Improving an antibody Fv against a bacterial DUF433 domain-containing protein

Target sequence: MTAELVDAIPLSRDAHGVYRIGGNRVTLDLVVRAFNRGATPEEIAQDFPSLQLPDIYQVIGYYLKHGTELAEYFDRRNREEQQMLEAHREEWSPRGLRERLLARRPNR

Starting Fv: VH: QVQLVQSGAEVKKPGASVKVSCKASGYSITDLYMHWVRQAPGQGLEWIGEFDPEDGETNYNEKFKSKATMTVDTSTNTAYMELSSLRSEDTAVYYCASTFPDLGFGSPLYWGQGTLVTVSS VL: DIQMTQSPSSLSASVGDRVTITCSASSSRGFIYWYQQKPGKAPKLLIYDGDRLLSGVPSRFSGSGSGTDYTFTISSLQPEDIATYYCQQSNDDSFTFGQGTKVEIK

The predicted pose of the binder on its target:
Amino acid sequence: MTAELVDAIPLSRDAHGVYRIGGNRVTLDLVVRAFNRGATPEEIAQDFPSLQLPDIYQVIGYYLKHGTELAEYFDRRNREEQQMLEAHREEWSPRGLRERLLARRPNR
Amino acid sequence: QVQLVQSGAEVKKPGASVKVSCKASGYSITDLYMHWVRQAPGQGLEWIGEFDPEDGETNYNEKFKSKATMTVDTSTNTAYMELSSLRSEDTAVYYCASTFPDLGFGSPLYWGQGTLVTVSS
Amino acid sequence: DIQMTQSPSSLSASVGDRVTITCSASSSRGFIYWYQQKPGKAPKLLIYDGDRLLSGVPSRFSGSGSGTDYTFTISSLQPEDIATYYCQQSNDDSFTFGQGTKVEIK
Repeated sequence: MTAELVDAIPLSRDAHGVYRIGGNRVTLDLVVRAFNRGATPEEIAQDFPSLQLPDIYQVIGYYLKHGTELAEYFDRRNREEQQMLEAHREEWSPRGLRERLLARRPNR
Repeated sequence: QVQLVQSGAEVKKPGASVKVSCKASGYSITDLYMHWVRQAPGQGLEWIGEFDPEDGETNYNEKFKSKATMTVDTSTNTAYMELSSLRSEDTAVYYCASTFPDLGFGSPLYWGQGTLVTVSS
Repeated sequence: DIQMTQSPSSLSASVGDRVTITCSASSSRGFIYWYQQKPGKAPKLLIYDGDRLLSGVPSRFSGSGSGTDYTFTISSLQPEDIATYYCQQSNDDSFTFGQGTKVEIK
């Protein structure tokens, strides 16, 4: 009999559709951002003490193999992030005040 | 619109307790981590702790572990922080702040207006 | 425990000047965030993940750096930029603010 080695990738989706690593609060997004900025898995493990180094390597390996599958996930995550940031945007911008004032004028 | 609205200023004597509320609107308090931060007059920002609303876990700055107790009431969409055994050095503005979900521990994005707690004899 | 050393503690510059604030961590851990706080107001997040600008924040603000050393820059100081600026580092078990940098106009 031949037995194959099978390891599950330590990624799970939470109730909001966010991939998290090893059942921890750390997201796939955070690890991939760090990796793409040049961090090694060892440096990532220092940055996130709750993560196990083997899980980081497995997740990065999965990312490198499945870029197309994950591209839609990251696009959705980026849109959600931008929506959250846009809801905050008017706090810093006089444009938001100007737009509200202009909306009250009939010929604009 | 995401808003965090805190309870009003408090004046307390040394040894008393105070409970500061932080009501969230525009989102469910169970969706985002809640942080508490304080700022003594003329001083910098000091992190007190965080609350994970998904599993109820708390993570306190060691300095505040015996001083602060953080809770939430999901039925009123309100977070609370109780400070016990108040001393004059606990005089500060106390902020609640929600963090971005994808960071999990990350950057407080939405801040309450602050609650001044004054401890004086 | 991460210690954050922010420099300078205060500065004074003219309108239009380039302003630079540095933040050094005692070890390479977590991510860096930059906040603006005006007197009597809550802090506002400007930059997350070291260099990512929040939507609606003016492009004259920027962040850079890696490892233990991070820089916050205002490319052309404006009168409305008078504030105290904080760096903050966090990871999955700790949060630490720098002591702040007060920015004033000459």

The site on the DUF433 protein included a hydrophobic patch (Val26, Leu30, Phe48, Pro49), charged residues such as Arg25, Arg33, Arg37 and Asp47, and a helical stretch from Arg77 to Trp92. Below, antibody residues are marked HC (heavy chain) or LC (light chain) and numbered sequentially along each chain, while unmarked residue numbers belong to the target.

All structures and binding outcomes were predictions, untested by experiment. Each design was built on and compared with the baseline, the best design up to that point.

1. LC Gly30 to Arg with LC Asp92 to Gly was predicted to leave binding about unchanged, so the starting Fv remained the baseline. The arginine formed salt bridges with Glu43 and Asp47, while the glycine gave up hydrogen bonds to Arg25 and Ser50 and packing against Val26 and Phe48. The gain and the loss may have cancelled.

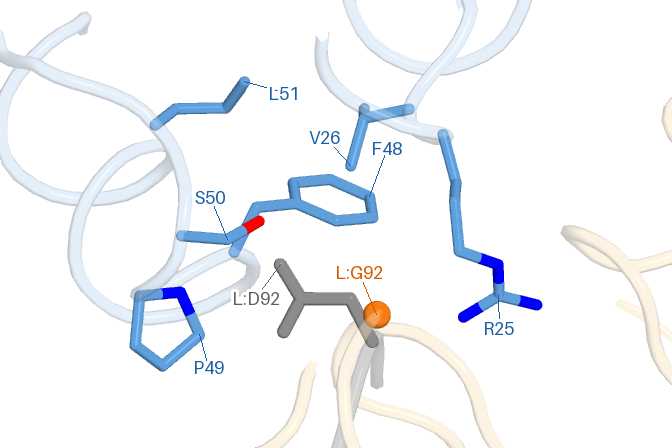
LC Asp92 to Gly near Arg25, Val26, Phe48 and Ser50, with the old side chain gray, the new one orange and target residues blue. These views use one predicted model apiece and draw its polar contacts as dashes; the description keeps to bonds found in a majority of the models.

2. Combining HC Glu50 to Gln, HC Leu109 to Val, LC Asp49 to Tyr and LC Arg52 to Asp left predicted stability much the same, and the baseline stood. LC Asp52 replaced a positive charge near Arg33 with salt bridges to Arg33 and Arg37. That benefit was perhaps offset by losing the bridges from HC Glu50 to Arg25 and from LC Asp49 to Arg33, and by the shorter valine's loss of Leu85.

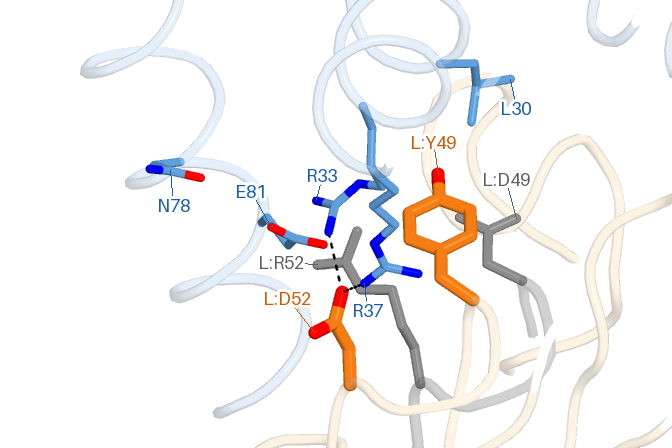
LC Asp49 to Tyr and LC Arg52 to Asp near Leu30, Arg33 and Arg37.

3. HC Asp31 to Asn, HC Tyr33 to Phe and HC Phe100 to Trp were together predicted to weaken binding. The original residues had hydrogen-bonded to His16, hydrogen-bonded to Arg25, and rested against Glu81 and Met84, respectively. The new complex could not be modelled reliably, so its contacts offered no explanation.

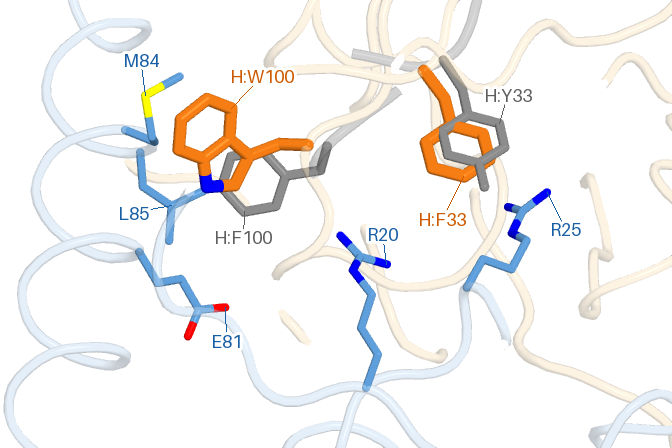
HC Phe100 to Trp and HC Tyr33 to Phe with Arg25, Glu81 and Met84.

4. Pairing HC Phe100 to Leu with LC Leu54 to Glu was predicted to destabilize the complex. Both original side chains had lain against the helical stretch, LC Leu54 at Leu85. A charge beside that leucine could be costly, but with no dependable structure this remained a guess.

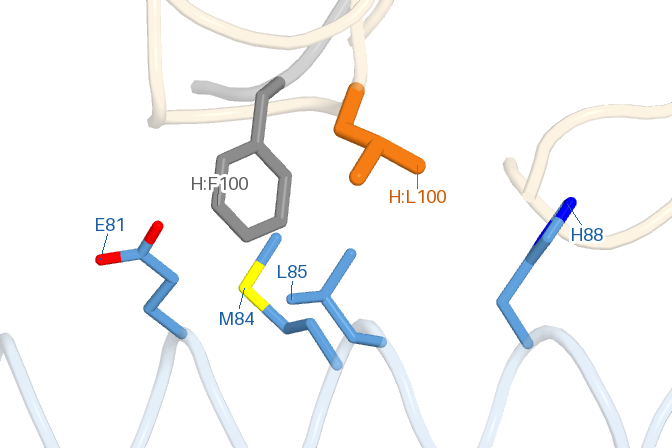
HC Phe100 to Leu with Glu81, Met84 and Leu85.

5. HC Asp102 to Ala, LC Gly30 to Ser and LC Asp93 to Leu were predicted to strengthen binding greatly, and all three entered the baseline. The serine added a hydrogen bond to Asp47 and the leucine packed against Pro49, although the alanine surrendered a salt bridge to Arg77. Nearby, LC Arg29 gained a salt bridge to Asp47, and LC Phe31 reached Arg33 and Ala34. A closer LC fit plausibly contributed, but no substitution was tested alone.

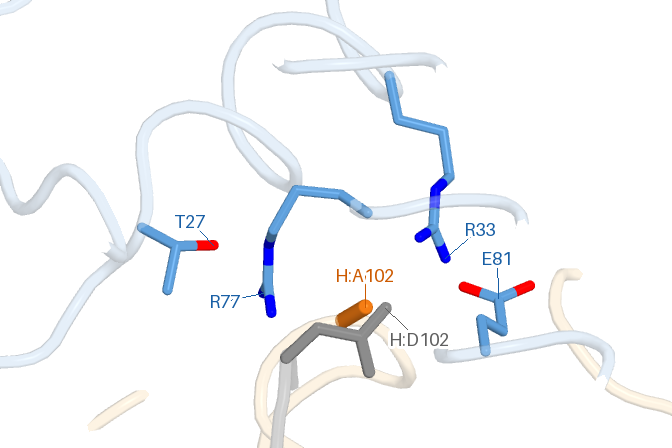
HC Asp102 to Ala near Arg77 and Glu81.

6. HC Gly104 to Pro with LC Arg29 to Val was predicted to destabilize the complex severely. The proline met Arg25 and Thr27, but the valine lost the salt bridge to Asp47 and a hydrogen bond to the Gln46 backbone. LC Phe31 also slipped off Arg33 and Ala34. Either the missing polar contacts or proline's constraint on the loop could have been responsible.

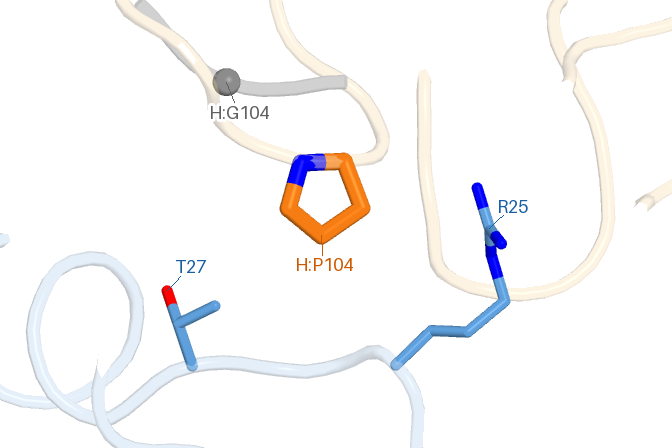
HC Gly104 to Pro near Arg25 and Thr27, with the old binder overlaid on the new pose.

7. With LC Ser28 to Arg and LC Phe31 to Leu, binding was predicted to weaken. The new arginine bridged to Asp47, but LC Arg29 lost its own bridge there, so one pairing merely replaced another. The leucine kept Leu30 and Phe48 but missed Arg33 and Ala34, suggesting that the broader aromatic ring covered this surface better.

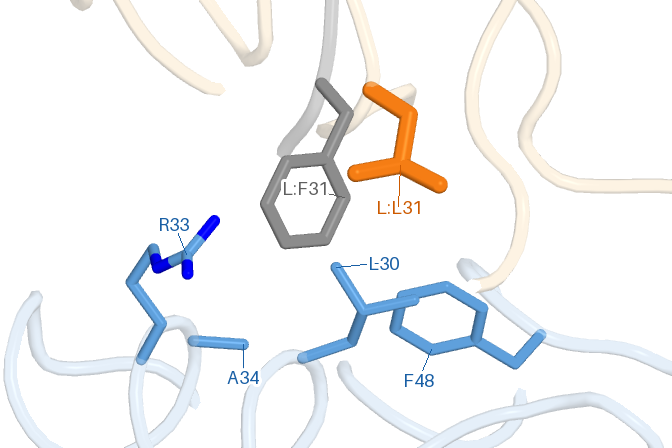
LC Phe31 to Leu among Leu30, Arg33, Ala34 and Phe48.

8. HC Phe100 to Gln, HC Gly104 to Pro and LC Arg29 to Val were predicted to weaken binding sharply. The glutamine still touched Met84, and the proline now lay against Asp29 and Leu30, but the valine again lost the bonds to Gln46 and Asp47. The resemblance to design 6 implicated the two shared substitutions without separating them.

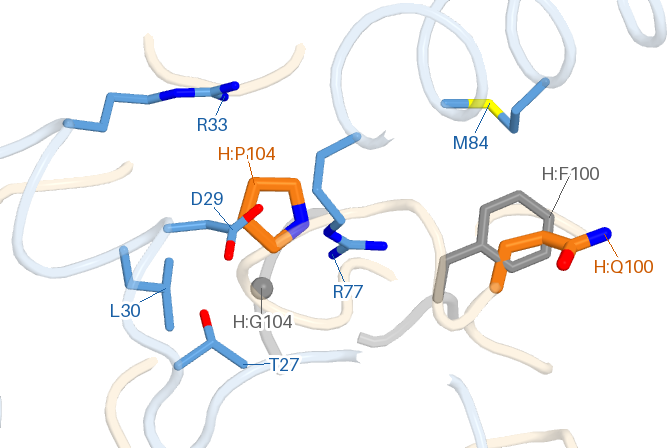
HC Gly104 to Pro and HC Phe100 to Gln near Asp29, Leu30 and Met84, with the old binder overlaid on the new pose.

9. HC Leu109 to Tyr plus LC Ser27 to Asn was predicted to destabilize the complex. The leucine had spanned Met84, Leu85 and His88, whereas the tyrosine kept only His88, and the asparagine just grazed Gln46. HC Tyr110 also lost His88, and LC Asp51 its salt bridge to Arg37. The larger ring may have fitted the helix poorly.

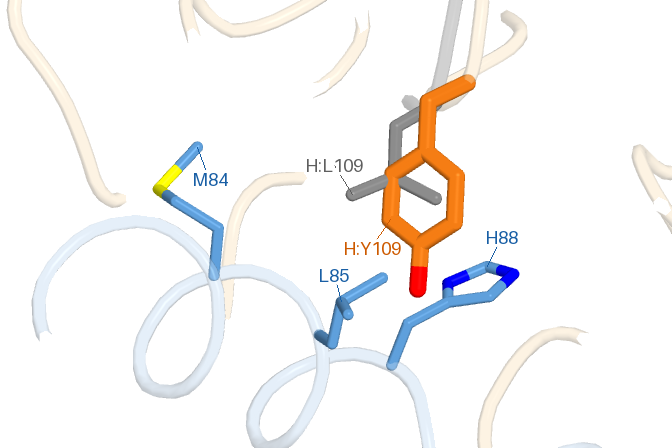
HC Leu109 to Tyr beside Met84, Leu85 and His88.

10. The combination of HC Phe100 to Ile, HC Ala102 to Glu and LC Phe31 to Leu was predicted to weaken binding. The isoleucine retained Met84, and the glutamate added hydrogen bonds to His16 and, through its backbone, Arg77. As in design 7, however, LC Leu31 missed Arg33 and Ala34 and LC Arg29 lost its salt bridge, making the leucine a likely contributor.

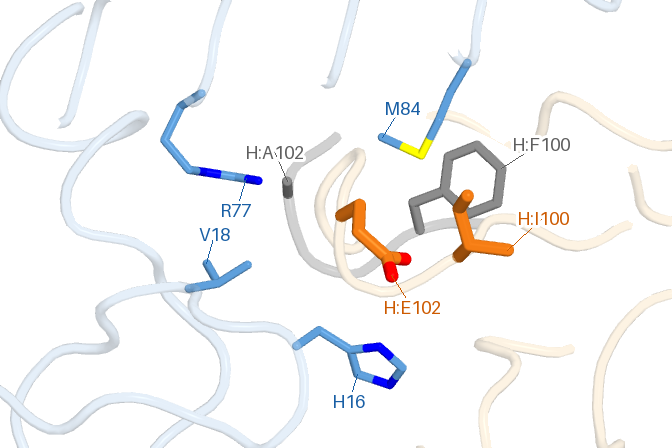
HC Ala102 to Glu and HC Phe100 to Ile near His16, Arg77 and Met84, with the old binder overlaid on the new pose.

11. HC Leu109 to Val, HC Tyr110 to Leu and LC Ser27 to Thr were predicted to destabilize the complex. Both smaller HC side chains lost Met84, and the valine only brushed Leu85 and His88. LC position 27 made no lasting contact before or after, so thinner coverage of the helix was the likelier cause.

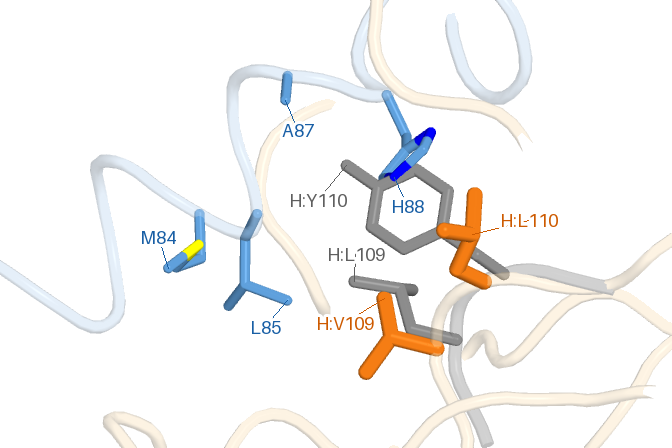
HC Leu109 to Val and HC Tyr110 to Leu beside Met84, Leu85 and His88.

12. Introducing LC Ser30 to Phe and LC Asp49 to Gln was predicted to weaken binding. The phenylalanine touched Ala34, Ala39, Glu43 and Asp47 but lost the serine's hydrogen bonds to Asp47. The glutamine hydrogen-bonded to Arg33 where the aspartate had formed a salt bridge. Extra packing apparently did not repay the loss of well-matched polar contacts.

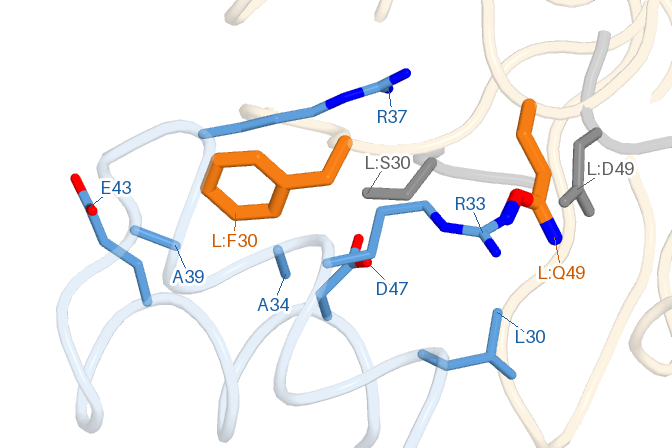
LC Ser30 to Phe and LC Asp49 to Gln near Arg33, Arg37, Glu43 and Asp47.

13. HC Phe105 to Trp, LC Ser27 to Leu, LC Ser30 to Arg and LC Asp51 to Asn were predicted to destabilize the complex greatly. The tryptophan lost Phe48, the asparagine lost the salt bridge to Arg37, and the leucine found no steady partner. New bridges from LC Arg30 to Glu43 and Asp47, and from LC Asp49 to Arg37, evidently did not compensate. The contacts did not fully explain so large a decline.

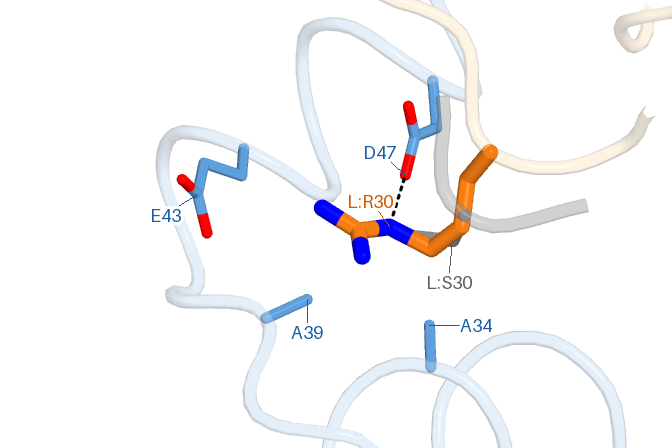
LC Ser30 to Arg near Ala34, Ala39, Glu43 and Asp47.

14. After HC Tyr33 to Trp, LC Arg29 to Lys and LC Asp49 to Val, binding was predicted to weaken. The tryptophan stayed against Arg25 but lost a hydrogen bond to Arg20, and the lysine kept the Asp47 bridge but not the bond to Gln46. The valine had no charge with which to pair with Arg33. These polar losses may have added up.

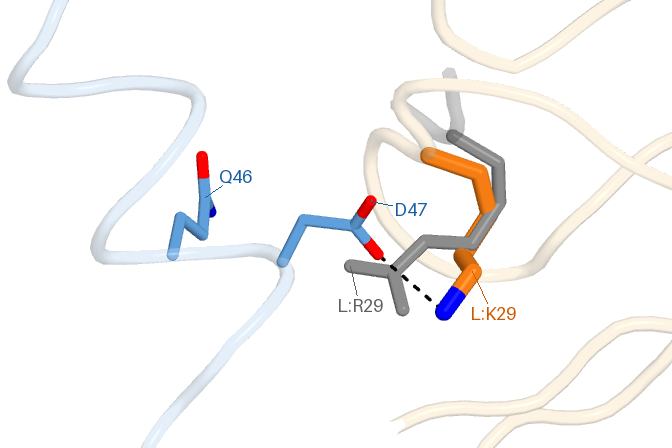
LC Arg29 to Lys beside Gln46 and Asp47.

15. HC Leu103 to Thr with LC Asp92 to Gly was predicted to destabilize the complex. The threonine lost the leucine's packing against Glu81, while the glycine lost the Ser50 hydrogen bonds and most contact with the hydrophobic patch. Gains elsewhere, including a salt bridge from HC Glu57 to Arg20, seemed too little to make up for them.

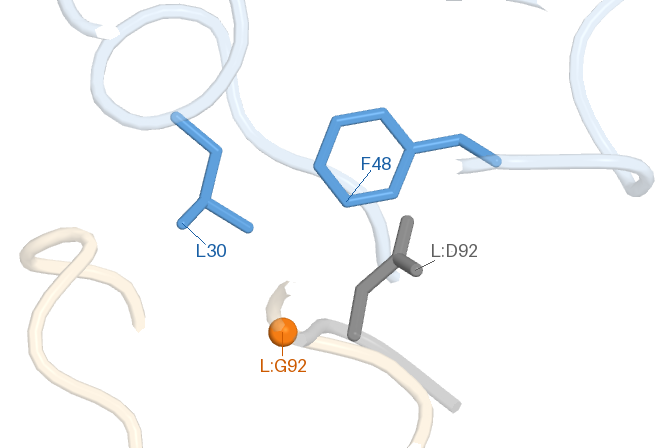
LC Asp92 to Gly near Leu30 and Phe48, with the old binder overlaid on the new pose.

16. Together, HC Tyr27 to Phe, HC Asp31 to Pro, LC Asp92 to Gln and LC Leu93 to Ile were predicted to weaken binding. The phenylalanine made no steady contact, and the isoleucine kept Pro49. The cost more probably came from the proline, which traded a hydrogen bond to His16 for packing, or the glutamine, which bonded to the Val26 backbone but left Phe48 and Ser50.

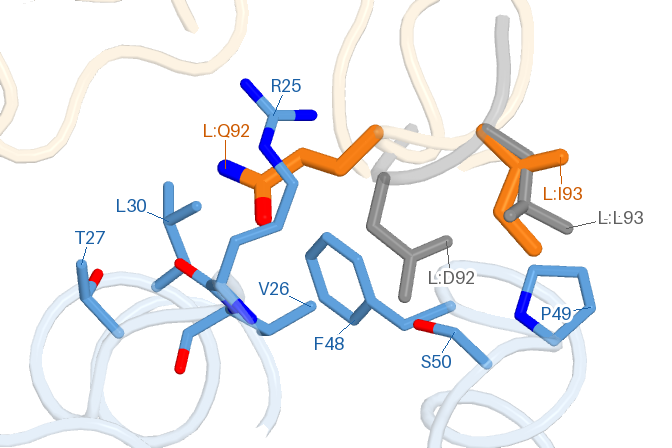
LC Asp92 to Gln and LC Leu93 to Ile near Val26, Phe48, Pro49 and Ser50.

17. HC Asp52 to Tyr and HC Gly104 to His were predicted to stabilize the complex, and both joined the baseline. Neither original residue had made much contact. The tyrosine now lay against Arg25, while the histidine packed against Asp29, Leu30, Arg33 and Glu81, hydrogen-bonded to Glu81, and made backbone hydrogen bonds to Thr27 and Glu81. Filling unused space probably outweighed the loss of contact between LC Phe31 and Phe48.

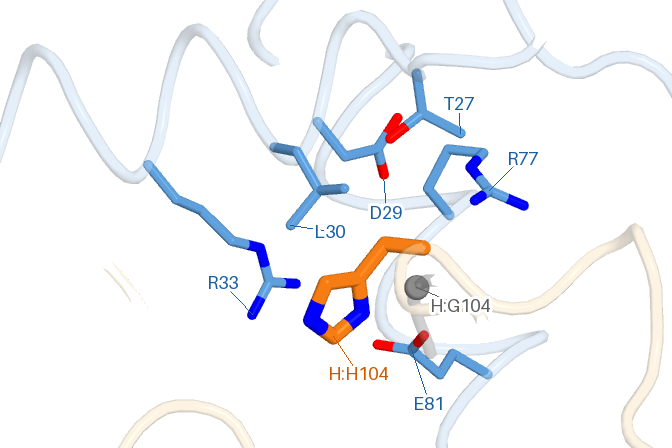
HC Gly104 to His among Thr27, Leu30, Arg33 and Glu81, with the old binder overlaid on the new pose.

18. HC Phe100 to His, HC Tyr110 to Phe, LC Arg52 to Glu and LC Asp92 to Tyr were predicted to strengthen binding, and all four were kept. The histidine held Met84, and the phenylalanine touched Met84 as well as His88. The glutamate turned a likely repulsion from Arg33 into a salt bridge. The tyrosine gave up the Ser50 hydrogen bonds but spread across Arg25, Val26, Leu30 and Phe48. Better charge matching and wider hydrophobic coverage may both have helped.

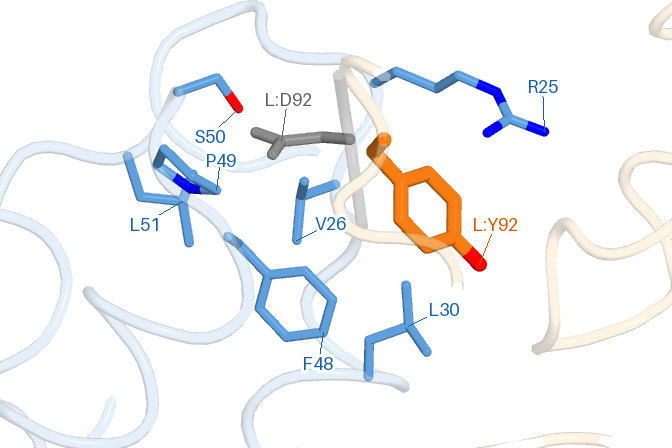
LC Asp92 to Tyr against Arg25, Val26, Leu30 and Phe48.

Design 18 was the best overall. It carried the substitutions of designs 5, 17 and 18 and was predicted to bind far more strongly than the starting Fv, with a confidently modelled interface.

Final Fv: VH: QVQLVQSGAEVKKPGASVKVSCKASGYSITDLYMHWVRQAPGQGLEWIGEFYPEDGETNYNEKFKSKATMTVDTSTNTAYMELSSLRSEDTAVYYCASTHPALHFGSPLFWGQGTLVTVSS VL: DIQMTQSPSSLSASVGDRVTITCSASSSRSFIYWYQQKPGKAPKLLIYDGDELLSGVPSRFSGSGSGTDYTFTISSLQPEDIATYYCQQSNYLSFTFGQGTKVEIK

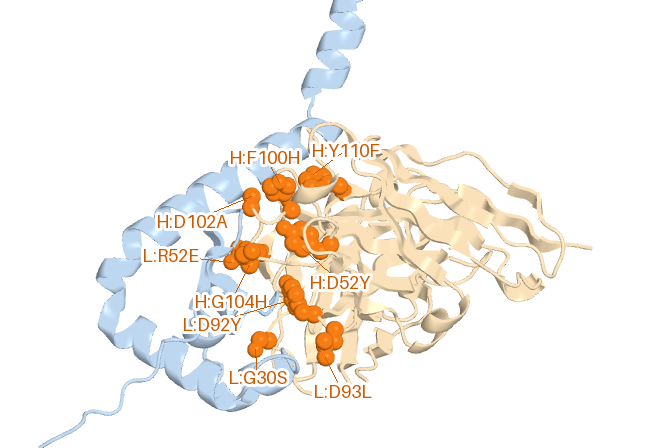
The whole final complex, with the target pale blue, the binder pale orange and side chains that differ from the start as orange spheres.

At the hydrophobic patch, the predictions favored aromatic rings at LC 31 and LC 92, with leucine at LC 93 against Pro49. Around it they favored complementary polar groups: LC Asp49, LC Asp51 and LC Glu52 facing Arg33 and Arg37, HC Glu50 facing Arg25, and LC Arg29 and a small hydrogen-bonding LC Ser30 at Gln46 and Asp47. Along the helix they favored HC His104 at Glu81, a small HC Ala102, leucines at HC 103 and HC 109, and rings at HC 100 and HC 110 against Met84.

The predictions disfavored designs that paired proline at HC 104 with valine at LC 29, shrank LC Phe31, trimmed both HC 109 and HC 110, or neutralized the acids facing Arg33 and Arg37 without supplying another. Because every design changed several residues at once, these preferences were better supported as combinations than as single substitutions.